Editing a minibinder against a fungal SCF ubiquitin ligase subunit

The target was a subunit of a fungal SCF E3 ubiquitin ligase complex.

Target sequence: MSSVHLLSSDNETFTVEKDVAERSVLIKNMLEDVGESDAPIPLPNVTAKILRKVIEWCEQHKNDPVVQDEQERRNTDIDEWDQKYMEVDQETLFDIILAANYLDIKPLLDVGCKTVANMIKGKSAEEIRRTFNITNDFTPEEEAQIKKENEWAEDR

Starting binder sequence: RRRRRRDDDDDDDDDRFFAVLKVFVSAAAEELRAMKRRRAAGGGEEDDEEDRRIAREELLIARIARRYVSDEDRDAFDELIAELREYLR

The two are predicted to dock like this:
Amino acid sequence: MSSVHLLSSDNETFTVEKDVAERSVLIKNMLEDVGESDAPIPLPNVTAKILRKVIEWCEQHKNDPVVQDEQERRNTDIDEWDQKYMEVDQETLFDIILAANYLDIKPLLDVGCKTVANMIKGKSAEEIRRTFNITNDFTPEEEAQIKKENEWAEDR
Amino acid sequence: RRRRRRDDDDDDDDDRFFAVLKVFVSAAAEELRAMKRRRAAGGGEEDDEEDRRIAREELLIARIARRYVSDEDRDAFDELIAELREYLR
């Protein structure tokens, strides 16, 4: 059993099992290029806080069946463990999504994007602004259009 | 020309939100390609109905998100929106 050392953007080192680390396609490709080395793999776009969350997800899901193709993927169904995992503050949620994209961990990225989609679905422009703490730049016409589009989606 | 004005509070949160929306567009485009392949392969009616439901949700989110992104990123959202509408036709 081999281990991989990962170095966060804020200089914290993590030691993980190789099969856990290689759930990241980025890390897998780097390991194939470099060969076996004790030197940590630098991850300049991922802080230690977020890397800890990503590793937690990868360890929990290391024995899951591999999502093989698009026919088995379910974009709106998040299992109970993943729902609890995503019960984090918004900043952490977004950073997990960005880290999953950077590390190329497709199943984690899917869960994160589904979480954001569920937070948007069925909400008014005011509720979306409040949920994501963003500045409201919508004109009255744009707000009406968003409301109409939300009602259209809810009709399913 | 559109003038850009810098907000004094929360700019980092807006940038992070916009980055997540761009990731969403890329993921949705990939999912749409998969939906098209499933349809072309003669998938069952239940799979097609689920894919249509997902595509409708992605279309809604893409239309909303389009308003938050910069002019430079808007083309990707417009392309996705057009393709989702065609798929749902």

All structures and binding changes described here are a computational model's predictions, not experimental observations.

Trial 1 made the edit A19V in the binder's first helix. Following it, the complex was predicted to be less stable than with the starting design. Valine is a little bulkier than alanine, but the model could not place either binder reliably on the target, so contacts offered no explanation. The edit was dropped.

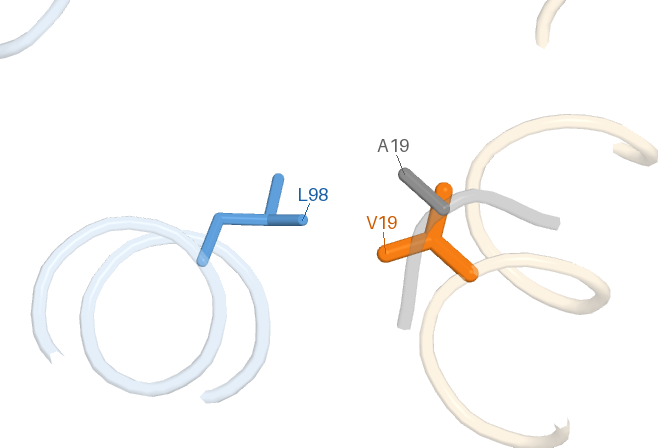
A19V near target L98, with the old side chain in gray, the new one in orange and target residues in blue. The close-ups each come from a single predicted structure, whose polar contacts are dashed; the text counts only contacts that most of the models share.

Trial 2 combined V23F and R38K in the first helix with I54T in the second. With these in place, predicted binding was weaker than for the starting design. The edits added an aromatic ring, exchanged one positive side chain for another and made a hydrophobic position polar. The binder's placement stayed uncertain, and the set was discarded.

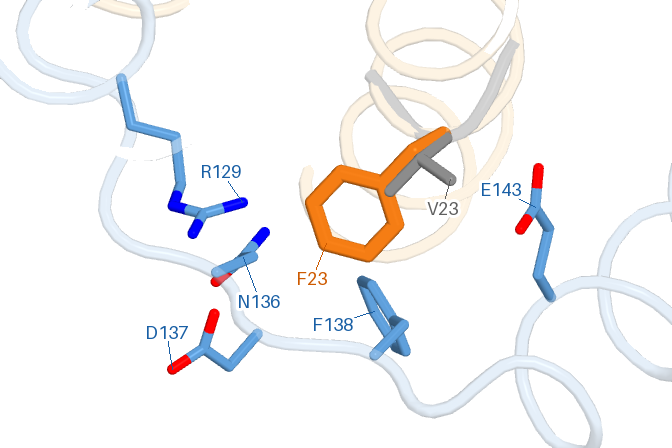
V23F with target R129, N136, D137, F138 and E143, the old binder laid onto the new pose.

Trial 3 tried E57Y, I64W and R67I, all in the second helix: a worse binder, by prediction. Removing two charges and adding two aromatic rings made this helix more hydrophobic, yet gave it no dependable place on the target. The starting design remained the best design so far.

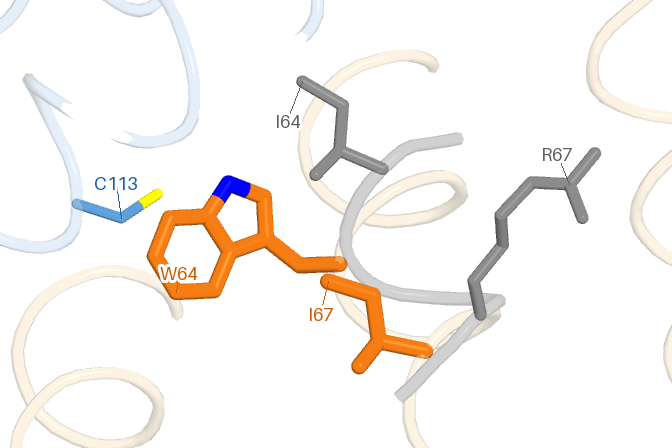
I64W and R67I with target C113, the old binder laid onto the new pose.

Trial 4 changed the same positions with E57A, I64V and R67I. Following these edits, the modelled complex was less stable. Smaller side chains at 57 and 64 did not settle the pose either, leaving no contacts to interpret, and the edits were dropped.

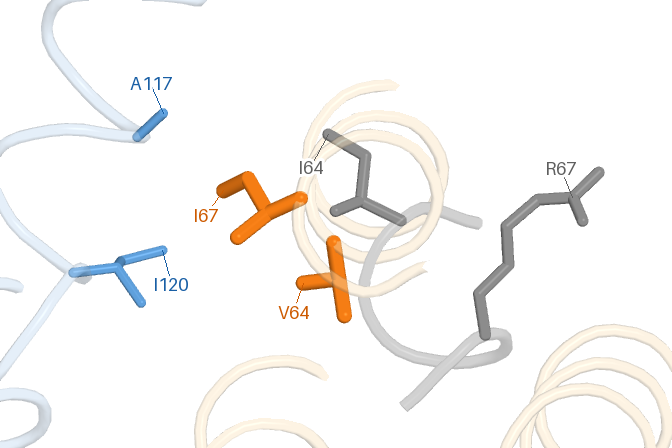
R67I and I64V with target A117 and I120, the old binder laid onto the new pose.

Trial 5 made the single edit R67L. With it in place, predicted binding was far stronger than for the starting design. The model now docked the binder with confidence, with L67 against the target's F138 and I146. Those hydrophobic residues plausibly suited leucine better than a charged arginine. Isoleucine here had not succeeded, perhaps because its branching near the backbone fits helices less well, though the edits accompanying it could equally have been responsible. R67L was carried forward.

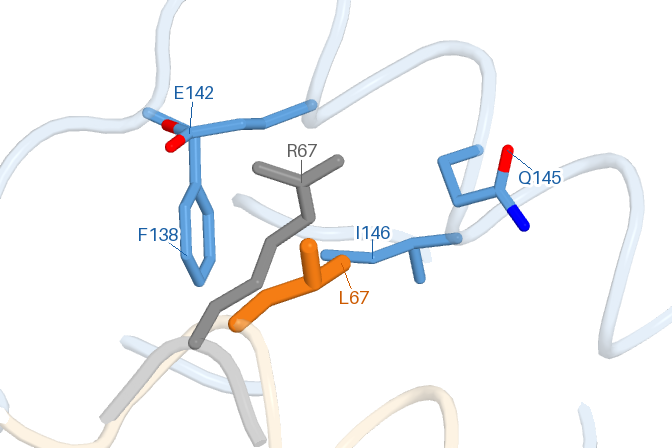
R67L with target F138, E142, Q145 and I146.

Trial 6 tried I64R, also in the second helix: a worse predicted binder than the best design so far. Isoleucine had rested on the target's I120, whereas arginine hydrogen-bonded to the target's N150 and K123 backbone. The pose shifted, and the binder's R16 and R56 lost packing against target E91 and W152, respectively. In this setting, the new hydrogen bonds apparently did not repay the lost packing. The edit was not kept.

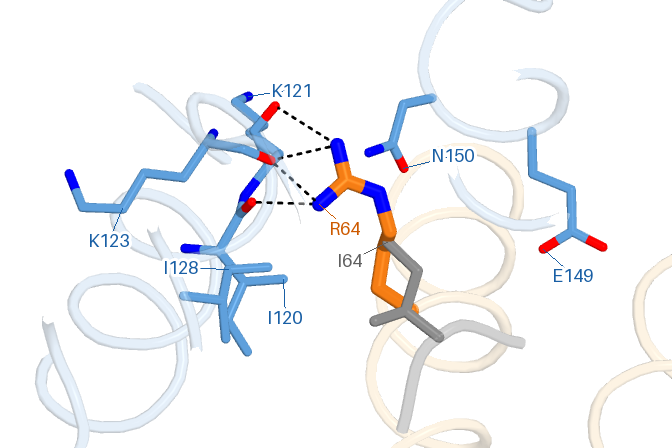
I64R with target I120, K121, K123, I128, E149 and N150.

Trial 7 combined D14N, R37K and E57D. Following these edits, the complex was predicted to be about equally stable. The binder's D14 had hydrogen-bonded to target T135, while N14 only grazed that loop. K37 preserved the salt bridge to target E70 and added contact with Q71. The shorter D57 kept a salt bridge to target K121 but lost the one to K114. These conservative swaps may have been individually minor or may have offset each other, and none was kept.

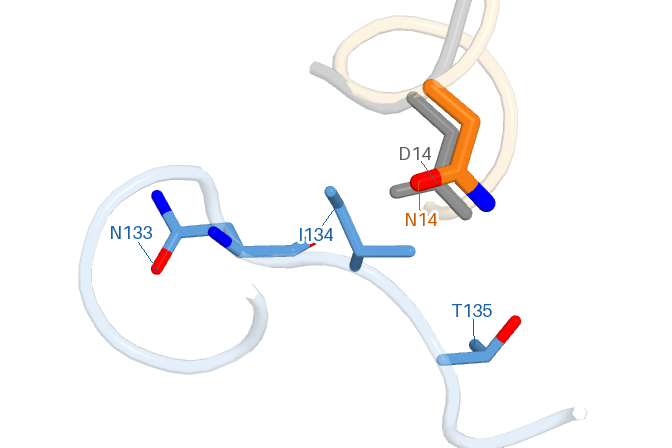
D14N with target N133, I134 and T135.

Trial 8 made the edit R16Q in the first helix. With it in place, predicted binding was about the same as for the best design so far. Arginine had formed salt bridges with the target's E91 and D95 and leaned on F94. Glutamine still touched F94 and hydrogen-bonded to D95 and the E91 backbone, suggesting that a neutral hydrogen-bond donor could stand in for the charge. R16 stayed.

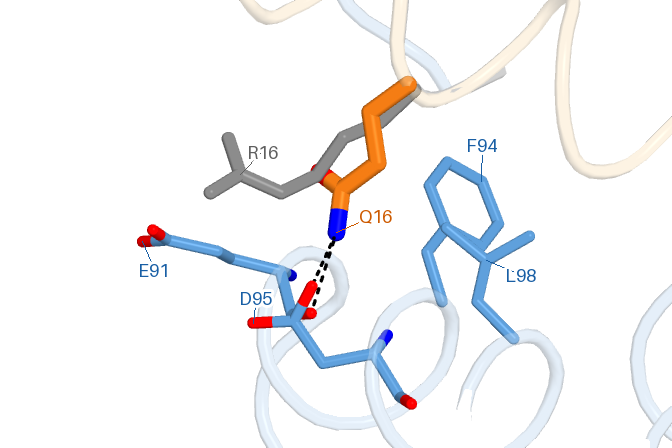
R16Q with target E91, F94, D95 and L98.

Trial 9 tried R2Q, V23A and I64M: a far worse binder in the prediction. Position 2, in the opening loop, had no lasting contact either way. Shrinking V23 kept the contact with target N101 but lost the one with L109, and M64 lay against target I146 instead of I120. The binder's R16, R56 and L60 also lost packing. Giving up hydrophobic contacts on both helices was a likely cause, although the edits were not separated. All were discarded.

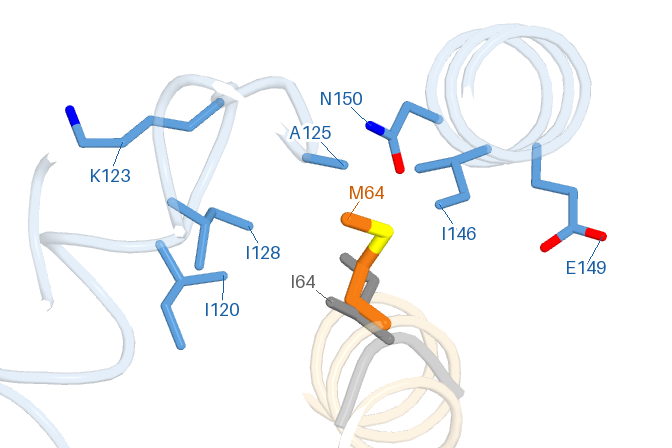
I64M with target I120, K123, A125, I128, I146, E149 and N150.

Trial 10 paired F17I with R56S. Following these edits, the modelled complex was far less stable. The binder's F17 had nestled among target F94, F132 and I134, while R56 had lain along target W152 and R156, despite sharing the latter's charge. Afterwards, the model could no longer position the binder reliably. Taking an aromatic ring out of a hydrophobic cluster seemed the likelier cause, but the serine could also have contributed. Neither edit was kept.

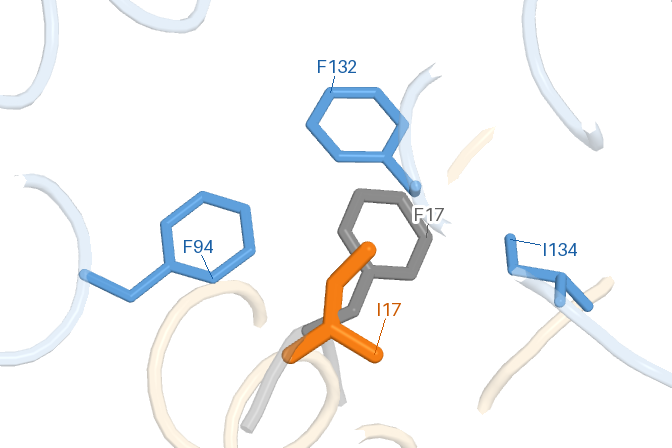
F17I with target F94, F132 and I134.

Trial 11 combined R2I, R3T and A27V. With these in place, predicted binding was weaker than for the best design so far. The two loop positions stayed clear of the target. In the first helix, A27 had only brushed target L109, while valine pressed against both L109 and C113. However, the binder's F24 lost C113, its R56 lost W152, and its E31 came close to the target's similarly charged D110. The extra bulk may have displaced neighboring contacts, and the set was dropped.

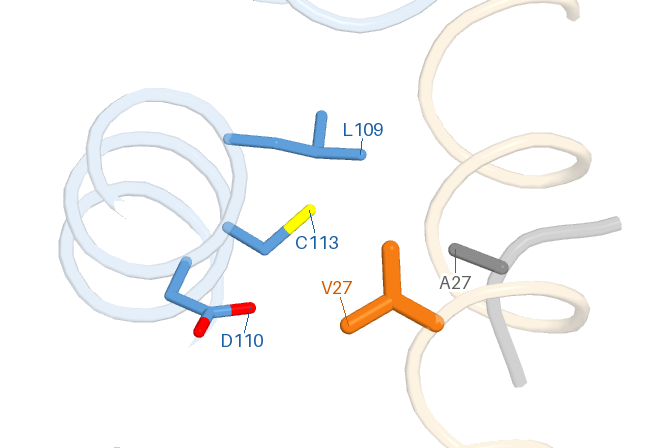
A27V with target L109, D110 and C113.

Trial 12 tried D14L, L60E and Y68V: a better predicted binder. L14 traded a hydrogen bond to target T135 for hydrophobic contact with I134. Position 60 left target E149 and A153 to lie against K121, a reasonable neighbor for glutamate. Tyrosine at 68 had touched target I128, I134 and F138, whereas the smaller valine sat against A125, I128 and R129.

The pose shifted too, bringing the binder's V20, I61 and L67 against target V116, K121 and N150, respectively, while its F24 and R56 lost contacts. The gain may have come from this overall reseating, and no single edit could take the credit. All three were carried forward.

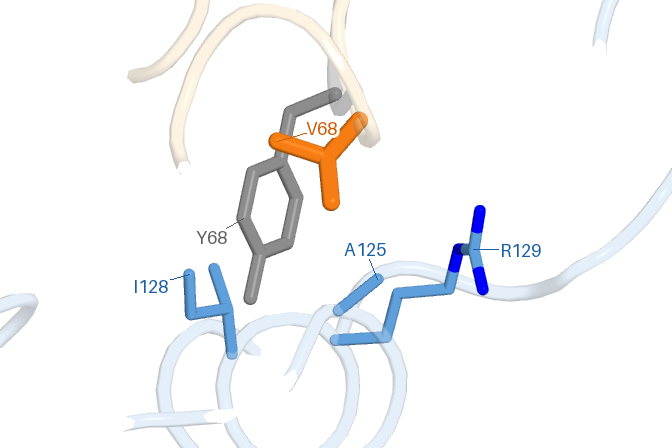
Y68V with target A125, I128 and R129, the old binder laid onto the new pose.

Trial 13 paired I64R with A65I. Following these edits, the complex was predicted to be more stable. I64 had touched target I120 and I128. Arginine retained I120, reached G122 and hydrogen-bonded to the K123 backbone. A65 had made no lasting contact, but I65 also settled on I120. Elsewhere, the binder's F24 regained target C113, although its R37 lost the salt bridge to target E70.

In trial 6, I64R alone had left I120 behind, whereas here that residue stayed covered. Either the neighboring isoleucine or the pose inherited from trial 12 could explain the different outcome. Both edits were carried forward.

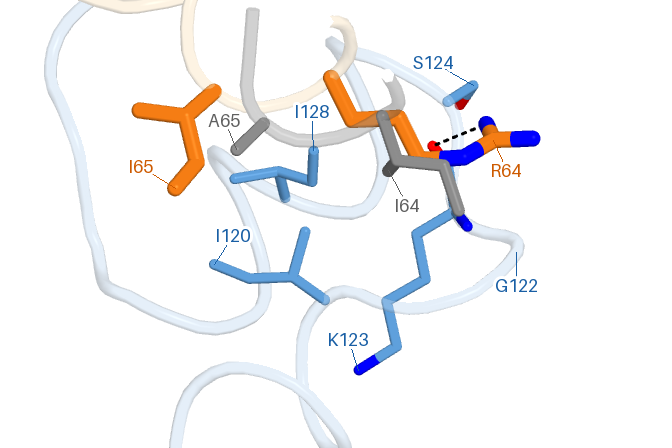
I64R and A65I with target I120, G122, K123, S124 and I128.

Trial 14 made the edit E50Y in the second helix. With it in place, predicted binding was about the same as for the best design so far. Glutamate had hardly reached the target's R74, while tyrosine lay against it and hydrogen-bonded to the backbone of target R74 and N75. The added contacts with this loop brought no clear benefit, for reasons the structure did not reveal. E50 stayed.

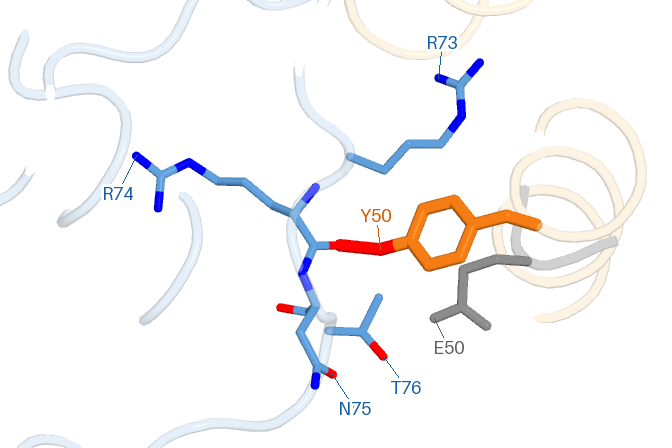
E50Y with target R73, R74, N75 and T76.

Trial 15 tried D7G, D12E and K22R in the first helix: essentially no change in predicted binding. None of these positions engaged the target steadily before or after, which probably explained the tolerance, even for helix-weakening glycine. A few contacts changed elsewhere, and the edits were not kept.

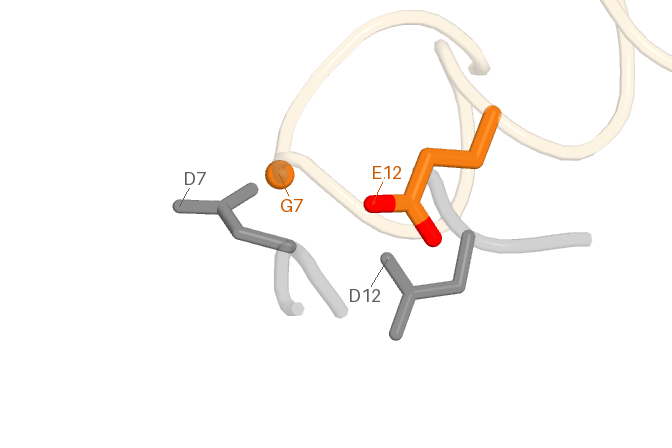
D7G and D12E, with no target residue close enough to be drawn.

Trial 16 paired D13L with R63E. Following these edits, the modelled complex was about equally stable. D13 had sat close to the target's negatively charged E91, and leucine replaced that repulsion with packing against Q90, E91 and F94. Meanwhile, E63 gave up arginine's salt bridge to target E154 and hydrogen bond to the N150 backbone. A gain on one helix may have cancelled a loss on the other, but neither edit was tested alone or kept.

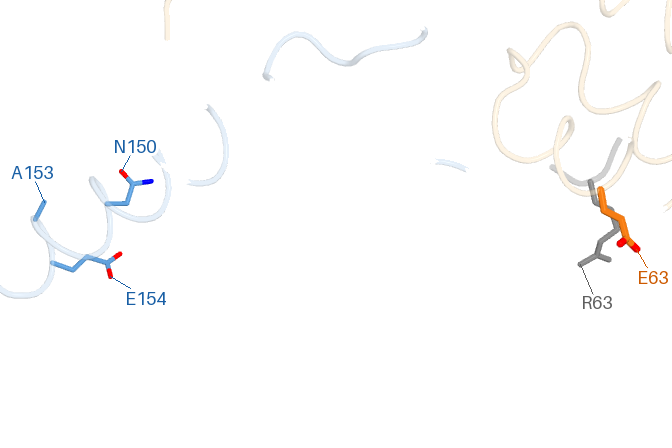
R63E with target N150, A153 and E154.

The best design overall came from trial 13 and carried D14L, L60E, I64R, A65I, R67L and Y68V. It had a confidently modelled interface and was predicted to bind far better than the start.

Final binder sequence: RRRRRRDDDDDDDLDRFFAVLKVFVSAAAEELRAMKRRRAAGGGEEDDEEDRRIAREELEIARRIRLVVSDEDRDAFDELIAELREYLR

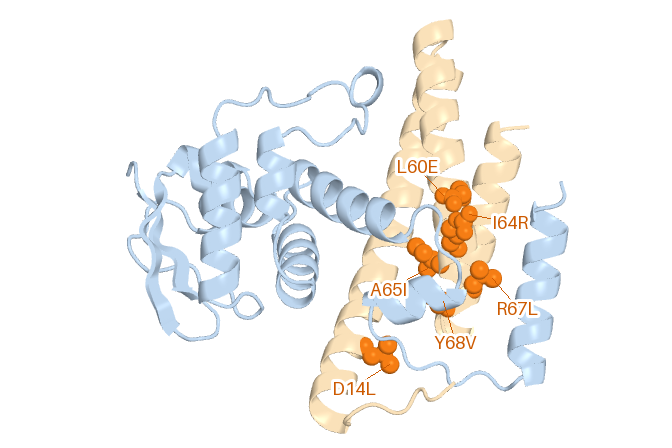
The whole final complex, with the target in pale blue, the binder in pale orange and side chains that differ from the start as orange spheres.

Against this target, the predictions favor hydrophobic side chains on two binder helices. On the first, L14 and aromatic F17 covered the target's F94, F132 and I134 patch, while A19, V20, V23 and F24 followed the surface from I97 and L98 to L109, C113 and A117. On the second, I61, I65 and R64 covered target I120, and L67 and compact V68 sat around target A125 and R129. Leucine at 67 was the only edit shown to help by itself.

Around that core, the predictions favor complementary polar groups: arginine or glutamine at binder position 16 for target E91 and D95, a backbone hydrogen bond from binder R64 to target K123, and acidic residues at binder 47, 51 and 57 for target R74 and K114. Charge pairs often proved exchangeable, and extra contacts did not always help. The predictions argue against arginine at 67 and against leaving target I120 uncovered. More tentatively, since these edits came in groups, they discourage shrinking F17 or V23 and enlarging A27.